# Mutating a minibinder against a halobacterial output domain

The target was a halobacterial output domain-containing protein from Natrialbaceae.

Target sequence: MTTGLVEHNQSTPVIAVIEAVAGATDSDPLNLPPLYESVDPDALNTLFNGSETGTQVAFEYAGLEVVVQGEEVEVEPLQGEL

Starting binder: SRIRVEGGILTLEVSEGNSTATAWFSIDGLSKNEVLRRARKDLVPMYKLVRKGSSSASDAEIEALVDRNIDVVEALVDEALN

Every structure and outcome described here was computed, and none was measured.

## Round 1: A21M+K52R

Binder strand residue A21 grazed target L47, Q56 and V57, while loop residue K52 brushed target E37 and S38. The variant was predicted to associate less readily than the reference, here the starting binder. M21 rested against target L47 and V57, and R52 against S38 and V39. The added contact did not explain the loss, though methionine may have crowded the paired strands.

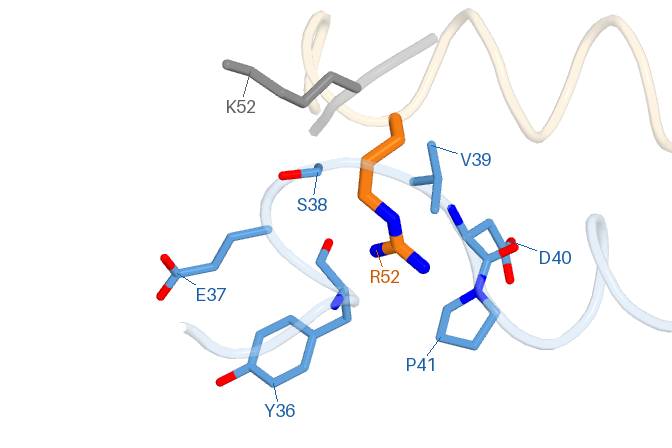
Binder K52R near target E37, S38 and V39, with the old side chain gray, the new one orange and target residues blue. Throughout, dashed lines are the polar contacts of just the one model drawn; the description keeps to bonds found in a majority of the models.

## Round 2: A21G+R38E

Binder A21 lay lightly against the target, and R38, on the first helix, hydrogen-bonded to target T53. Predicted affinity decreased relative to the reference. G21 no longer reached target L47, and E38 lost the hydrogen bond. Glycine tends to loosen a strand, and glutamate brought negative charge toward an acidic target, so either could have contributed.

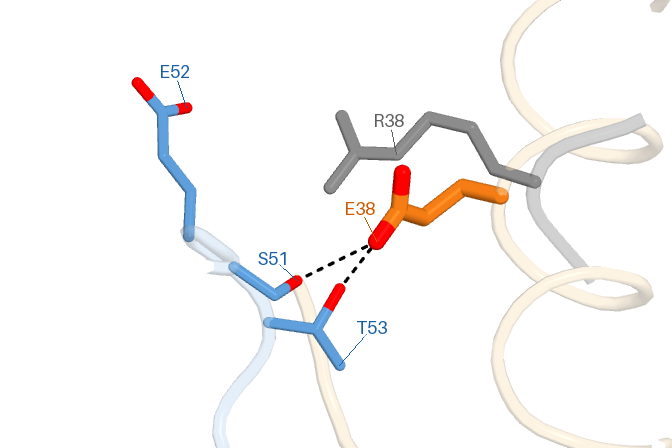
Binder R38E beside target S51, E52 and T53.

## Round 3: W24N+P45L+K48E

Binder W24 paired its backbone with target G54 and covered G54, T55 and Q56. On the first helix, P45 sat against target A43, T46 and L47, and K48 skimmed D40 and A43. Predicted binding was sharply down. N24 lost both the pairing and the packing, L45 lost target A43, and E48 lay near acidic target D40. Removing the broad indole ring was a plausible cause, though not an isolated one.

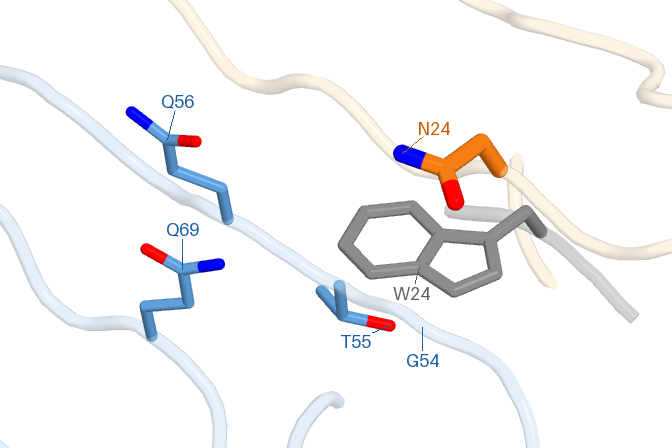
Binder W24N with target G54, T55, Q56 and Q69.

## Round 4: N18T+N69D

Binder loop residue N18 lay against target E60 and hydrogen-bonded to it; N69, on the second helix, had no lasting target contact. This variant was predicted to associate more readily and became the reference. T18 still touched target E60 without the hydrogen bond, and D69 stayed clear of the target. The contacts did not account for the gain.

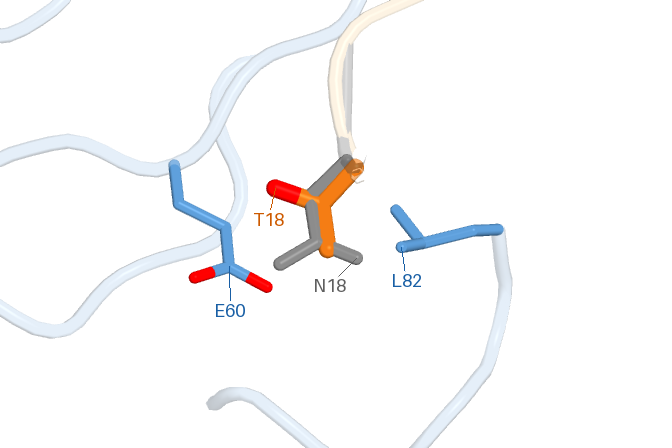
Binder N18T near target E60 and L82.

## Round 5: T18D+L49F

Binder T18 touched target E60, and helix residue L49 filled a hydrophobic patch formed by target V39, A43, L44 and V57. Modelled affinity roughly matched the reference, which was kept. F49 gave up target A43 but reached L47 and F59, while D18 placed a like charge beside target E60. The effects may have cancelled, or both may have been small.

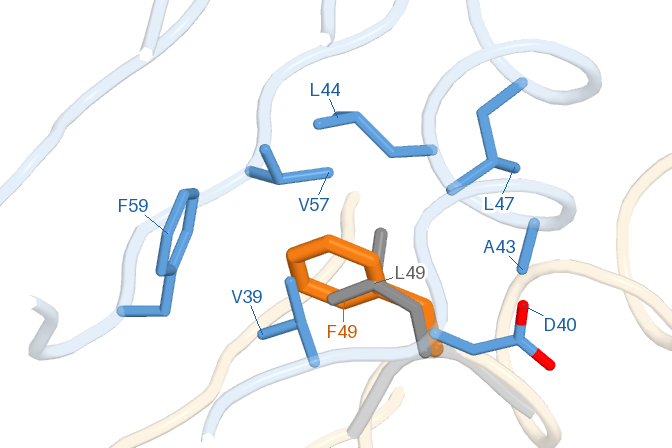
Binder L49F among target V39, A43, L44, L47, V57 and F59.

## Round 6: W24R+P45I+L49A

These mutations replaced binder W24 over target G54 to Q56, P45 against the target helix, and L49 in the hydrophobic patch. Computed binding fell steeply. R24 kept the backbone pairing but not the packing, I45 lost target A43, and A49 traded its packing for a backbone hydrogen bond to target D40. Binder R38 and K52 also lost their hold on target T53 and V39, respectively. Backbone bonds apparently could not replace so much nonpolar contact.

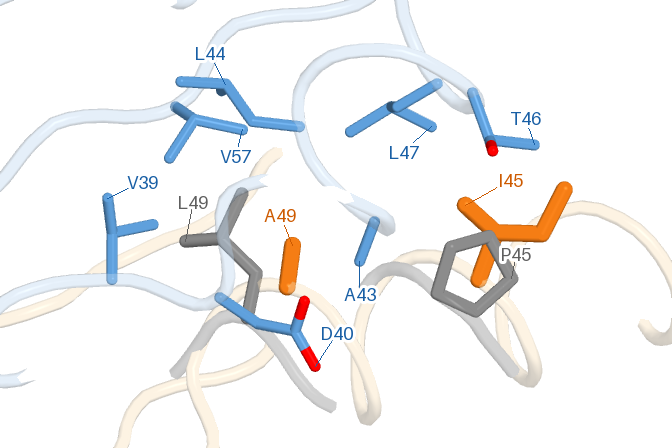
Binder L49A and P45I facing target V39, D40, A43, L44, T46 and L47.

## Round 7: T18L+K48M

Binder T18 rested on target E60, and K48 lay at the fringe of target D40 and A43. The variant was expected to associate less readily than the reference. Both replacements made much the same contacts, although binder K52 slipped off target V39. Greasy side chains may have been poorly suited to these acidic edges, and M48 removed a potentially helpful positive charge.

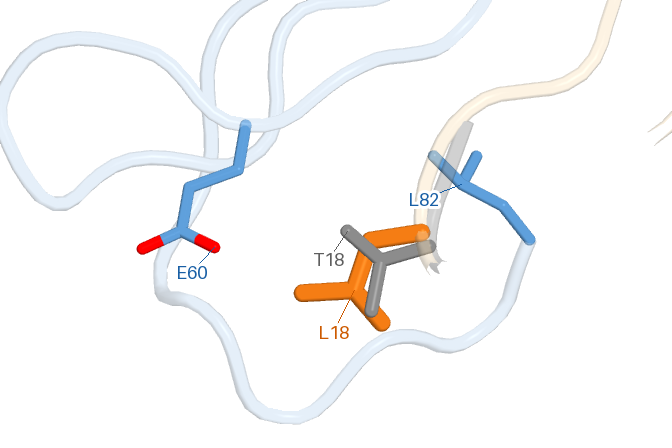
Binder T18L near target E60 and L82.

## Round 8: T22N+L49F

Binder T22 paired through its backbone with target Q56, and L49 occupied the hydrophobic patch. Predicted affinity was about level, so the reference stood. N22 preserved the pairing, which uses main-chain atoms. F49 again reached target L47 and F59, while both it and binder P45 lost target A43. The ring seemed to redistribute packing without improving it.

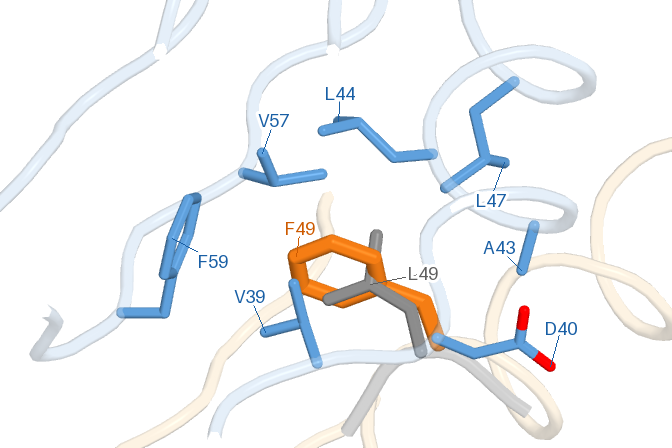
Binder L49F with target V39, L44, L47, V57 and F59.

## Round 9: P45W+K52R

Binder P45 contacted target A43, T46 and L47, and K52 leaned on target V39. Predicted binding was flat, and neither mutation was retained. W45 kept proline's contacts and added target D42. R52 shifted to target E37 and S38, hydrogen-bonding to the E37 backbone, and binder L49 gained target L47. These additions may have been too exposed to matter much.

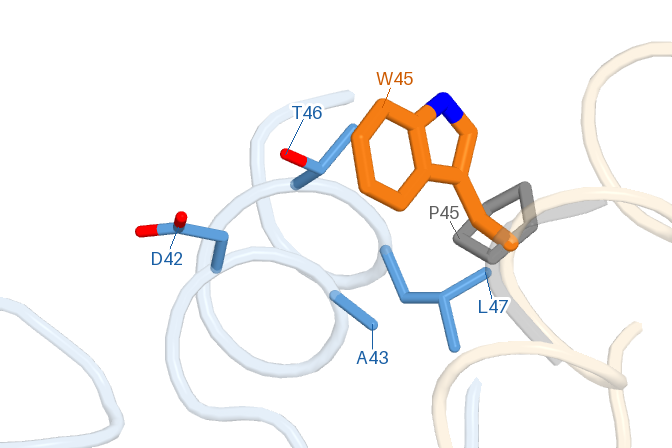
Binder P45W against target D42, A43, T46 and L47.

## Round 10: S19W+K52H

Binder strand residue S19 only grazed target A58 and F59, while K52 lay on target V39. The variant was predicted to associate far less readily than the reference. Yet W19 spread over target S38, V39, V57 and F59, and H52 touched S38 and V39 and hydrogen-bonded to the Y36 backbone. The contacts alone did not explain this; two rings converging on target S38 and V39 may have strained the fit.

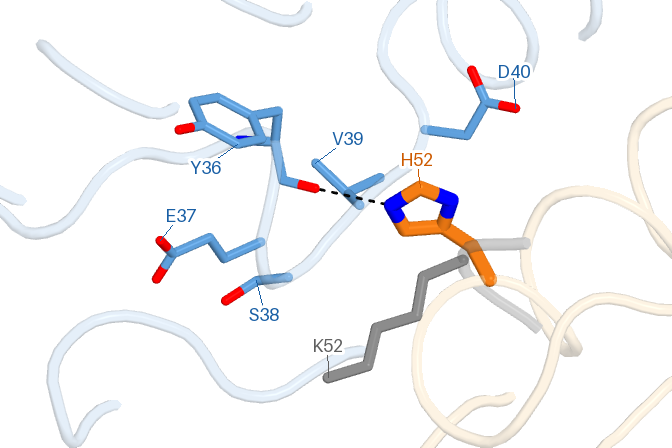
Binder K52H beside target Y36, E37, S38 and V39.

## Round 11: R38W+D42G+P45S

Along the binder's first helix, R38 hydrogen-bonded to target T53, D42 brushed target L47 and T53, and P45 met the target helix. Modelled affinity dropped far below the reference. W38 lost the hydrogen bond, G42 only grazed target L47, and S45 kept just L47. Binder K52 also left target V39. Thinner packing, lost charge and a helix loosened by glycine were all possible causes.

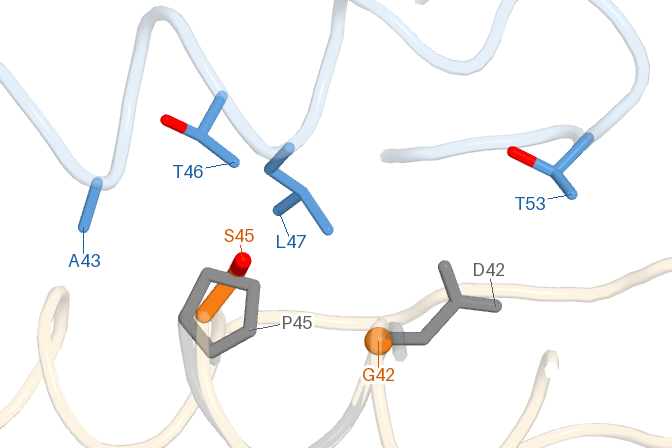
Binder P45S and D42G near target A43, T46, L47 and T53.

## Round 12: A21S+K48R

Binder A21 lightly touched target Q56 and V57, and K48 did the same at target D40 and A43. Computed binding was essentially unchanged, leaving the reference in place. S21 added a faint contact with target L47, and R48 remained peripheral. Similar size at binder position 21 and the same charge at 48 probably made these easy substitutions.

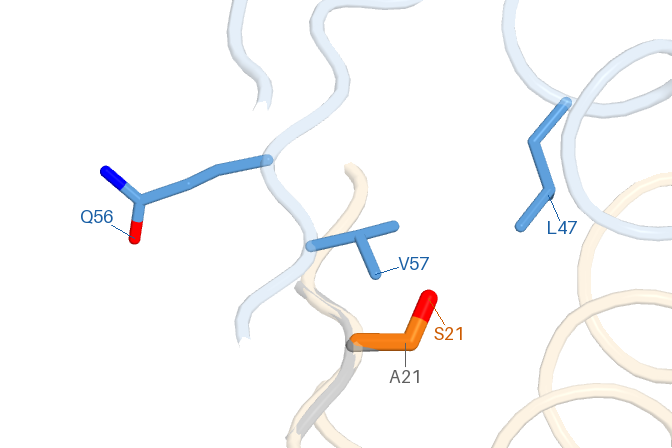
Binder A21S next to target L47, Q56 and V57.

## Round 13: D42Q+L49W

Binder D42 skimmed target L47 and T53, and L49 sat on target V39, A43, L44 and V57. The variant was expected to associate less readily than the reference. Q42 settled on target T53, and W49 extended leucine's footprint to target L47 and F59. Binder W24 gained target Q69 and binder K52 bonded to the target S38 backbone, but binder P45 lost target A43. Tryptophan may have been too bulky to let the helix seat comfortably.

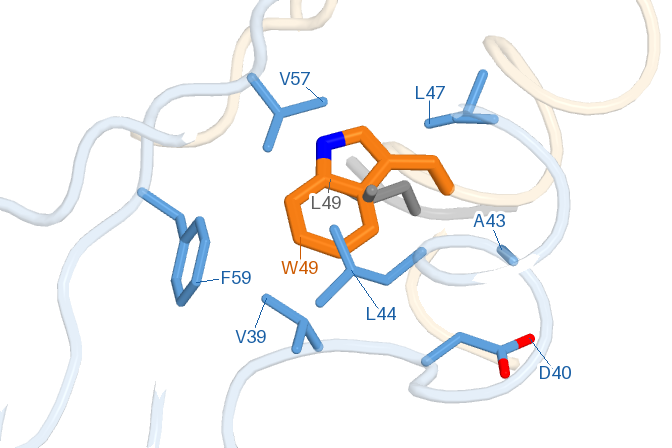
Binder L49W among target V39, A43, L44, L47, V57 and F59.

## Round 14: A23K+D42N+S56Y

Binder strand residue A23 made slight contact with target T53, G54 and T55, and D42 with target L47 and T53; loop residue S56 had no persistent contact. Predicted affinity increased, and this variant became the reference. K23 lay along target L47, T53 and T55, hydrogen-bonding to both threonines and the L47 backbone. N42 stayed marginal and Y56 stayed away. Binder L49 gained target L47, while binder R38 gave up its bond to target T53.

Lysine's long stem and terminal amine suited this partly nonpolar, partly polar site. It offered the clearest explanation, although removing an acid at binder position 42 may also have helped.

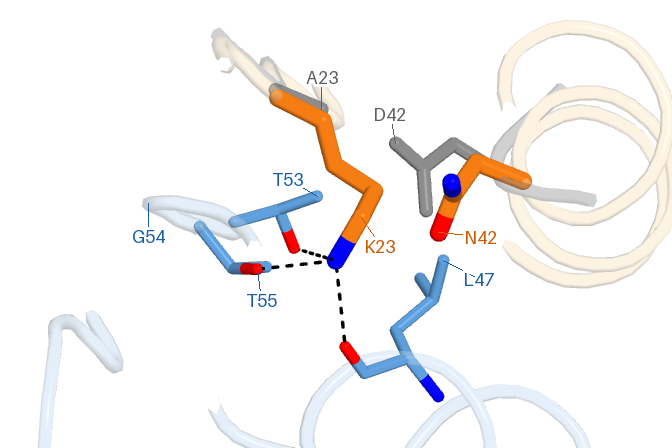
Binder A23K and D42N with target L47, T53, G54 and T55.

## Round 15: R38K+K48R+K52I

Binder R38 now formed a salt bridge with target E52, and K48 remained near target D40 and A43. Binder K52 covered target E37, S38 and V39 and bonded to the E37 backbone. Predicted binding held about steady, and the reference was kept. K38 lost the bridge, R48 stayed peripheral, and I52 made only glancing contacts. Neither lost interaction appeared essential, though lysine did preserve the charge near target E52.

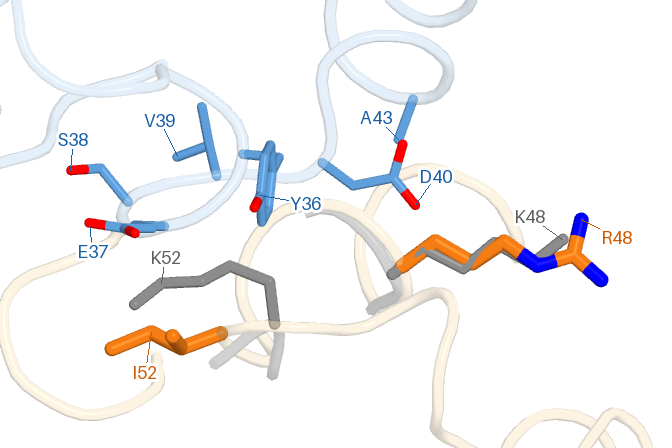
Binder K52I and K48R near target E37, S38, V39, D40 and A43.

## Round 16: S19I+K48R

Binder S19 brushed target S38, A58 and F59, and K48 brushed target D40 and A43. The variant was predicted to associate more readily and took over as the reference. I19 packed against target F59, whereas R48 had no stable contact. Binder P45 lost target T46, and binder L49 lost target L47. Isoleucine favors strands and could cover phenylalanine without tryptophan's bulk. It was the likelier contributor, since K48R had appeared in two neutral variants, but it was not tested alone.

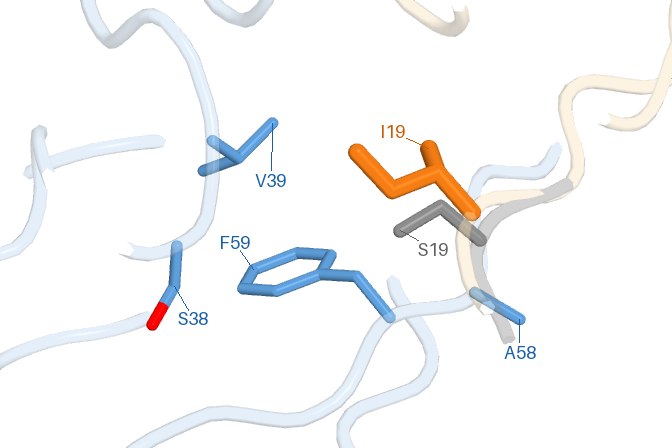
Binder S19I beside target S38, V39, A58 and F59.

## Round 17: T20L+K23G+R38V

Binder T20 paired with the backbone of target A58, K23 engaged target L47, T53 and T55, and R38 bridged to target E52. Computed affinity decreased greatly relative to the reference. L20 kept the pairing, but G23 lost lysine's bonds and packing, and V38 lost contact. Binder W24 came away from target T55 and Q69, and F25 from T53, although binder P45 regained target T46. This end of the interface seemed to loosen as a whole.

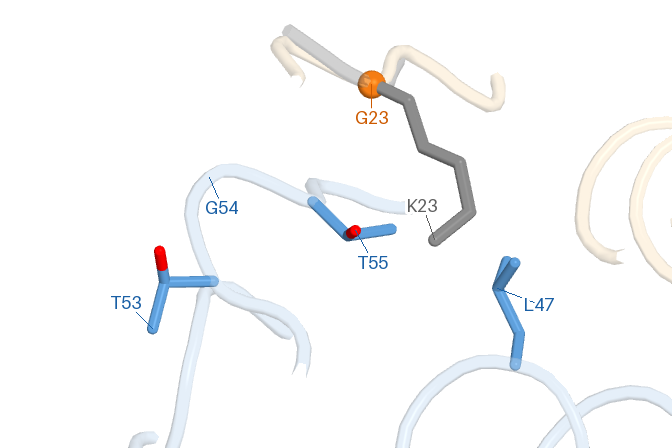
Binder K23G near target L47, T53, G54 and T55.

## The resulting design

The best design came from round 16 and carried N18T+S19I+A23K+D42N+K48R+S56Y+N69D. Its interface was modelled with confidence, and it was predicted to bind far better than the start.

Final binder: SRIRVEGGILTLEVSEGTITATKWFSIDGLSKNEVLRRARKNLVPMYRLVRKGSSYASDAEIEALVDRDIDVVEALVDEALN

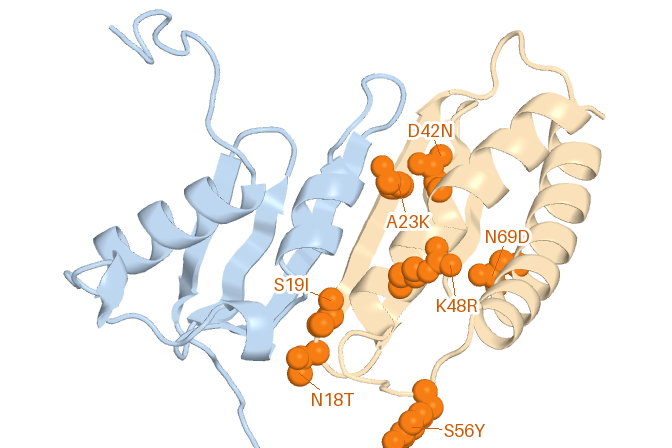
The final complex, with the target pale blue, the binder pale orange and side chains that differ from the start as orange spheres.

## What the predictions favored

The predictions favored a binder strand paired through positions 20, 22 and 24 with target A58, Q56 and G54. Along it, they preferred isoleucine at 19 against target F59, a small residue at 21 (alanine or serine), lysine at 23 reaching target L47, T53 and T55, and tryptophan at 24 over target G54 to Q56. Binder T18 beside target E60 and F25 on target T53 flanked this stretch.

On the binder helix, leucine at 49 suited target V39, A43, L44 and V57, with phenylalanine tolerated. Binder P45 and M46 covered target L47, and tryptophan was also accepted at 45. Positive residues were preferred at 38 and 48, while 52 tolerated arginine or isoleucine.

Variants fared worse when they replaced binder W24, shrank L49, put glycine in the strand, removed the positive charge at 38 or 48, or placed tryptophan at 19 or 49. Because mutations always came in groups, these preferences remain inferences. Extra contact alone was a poor guide to predicted binding, and size and chemistry appeared to matter more.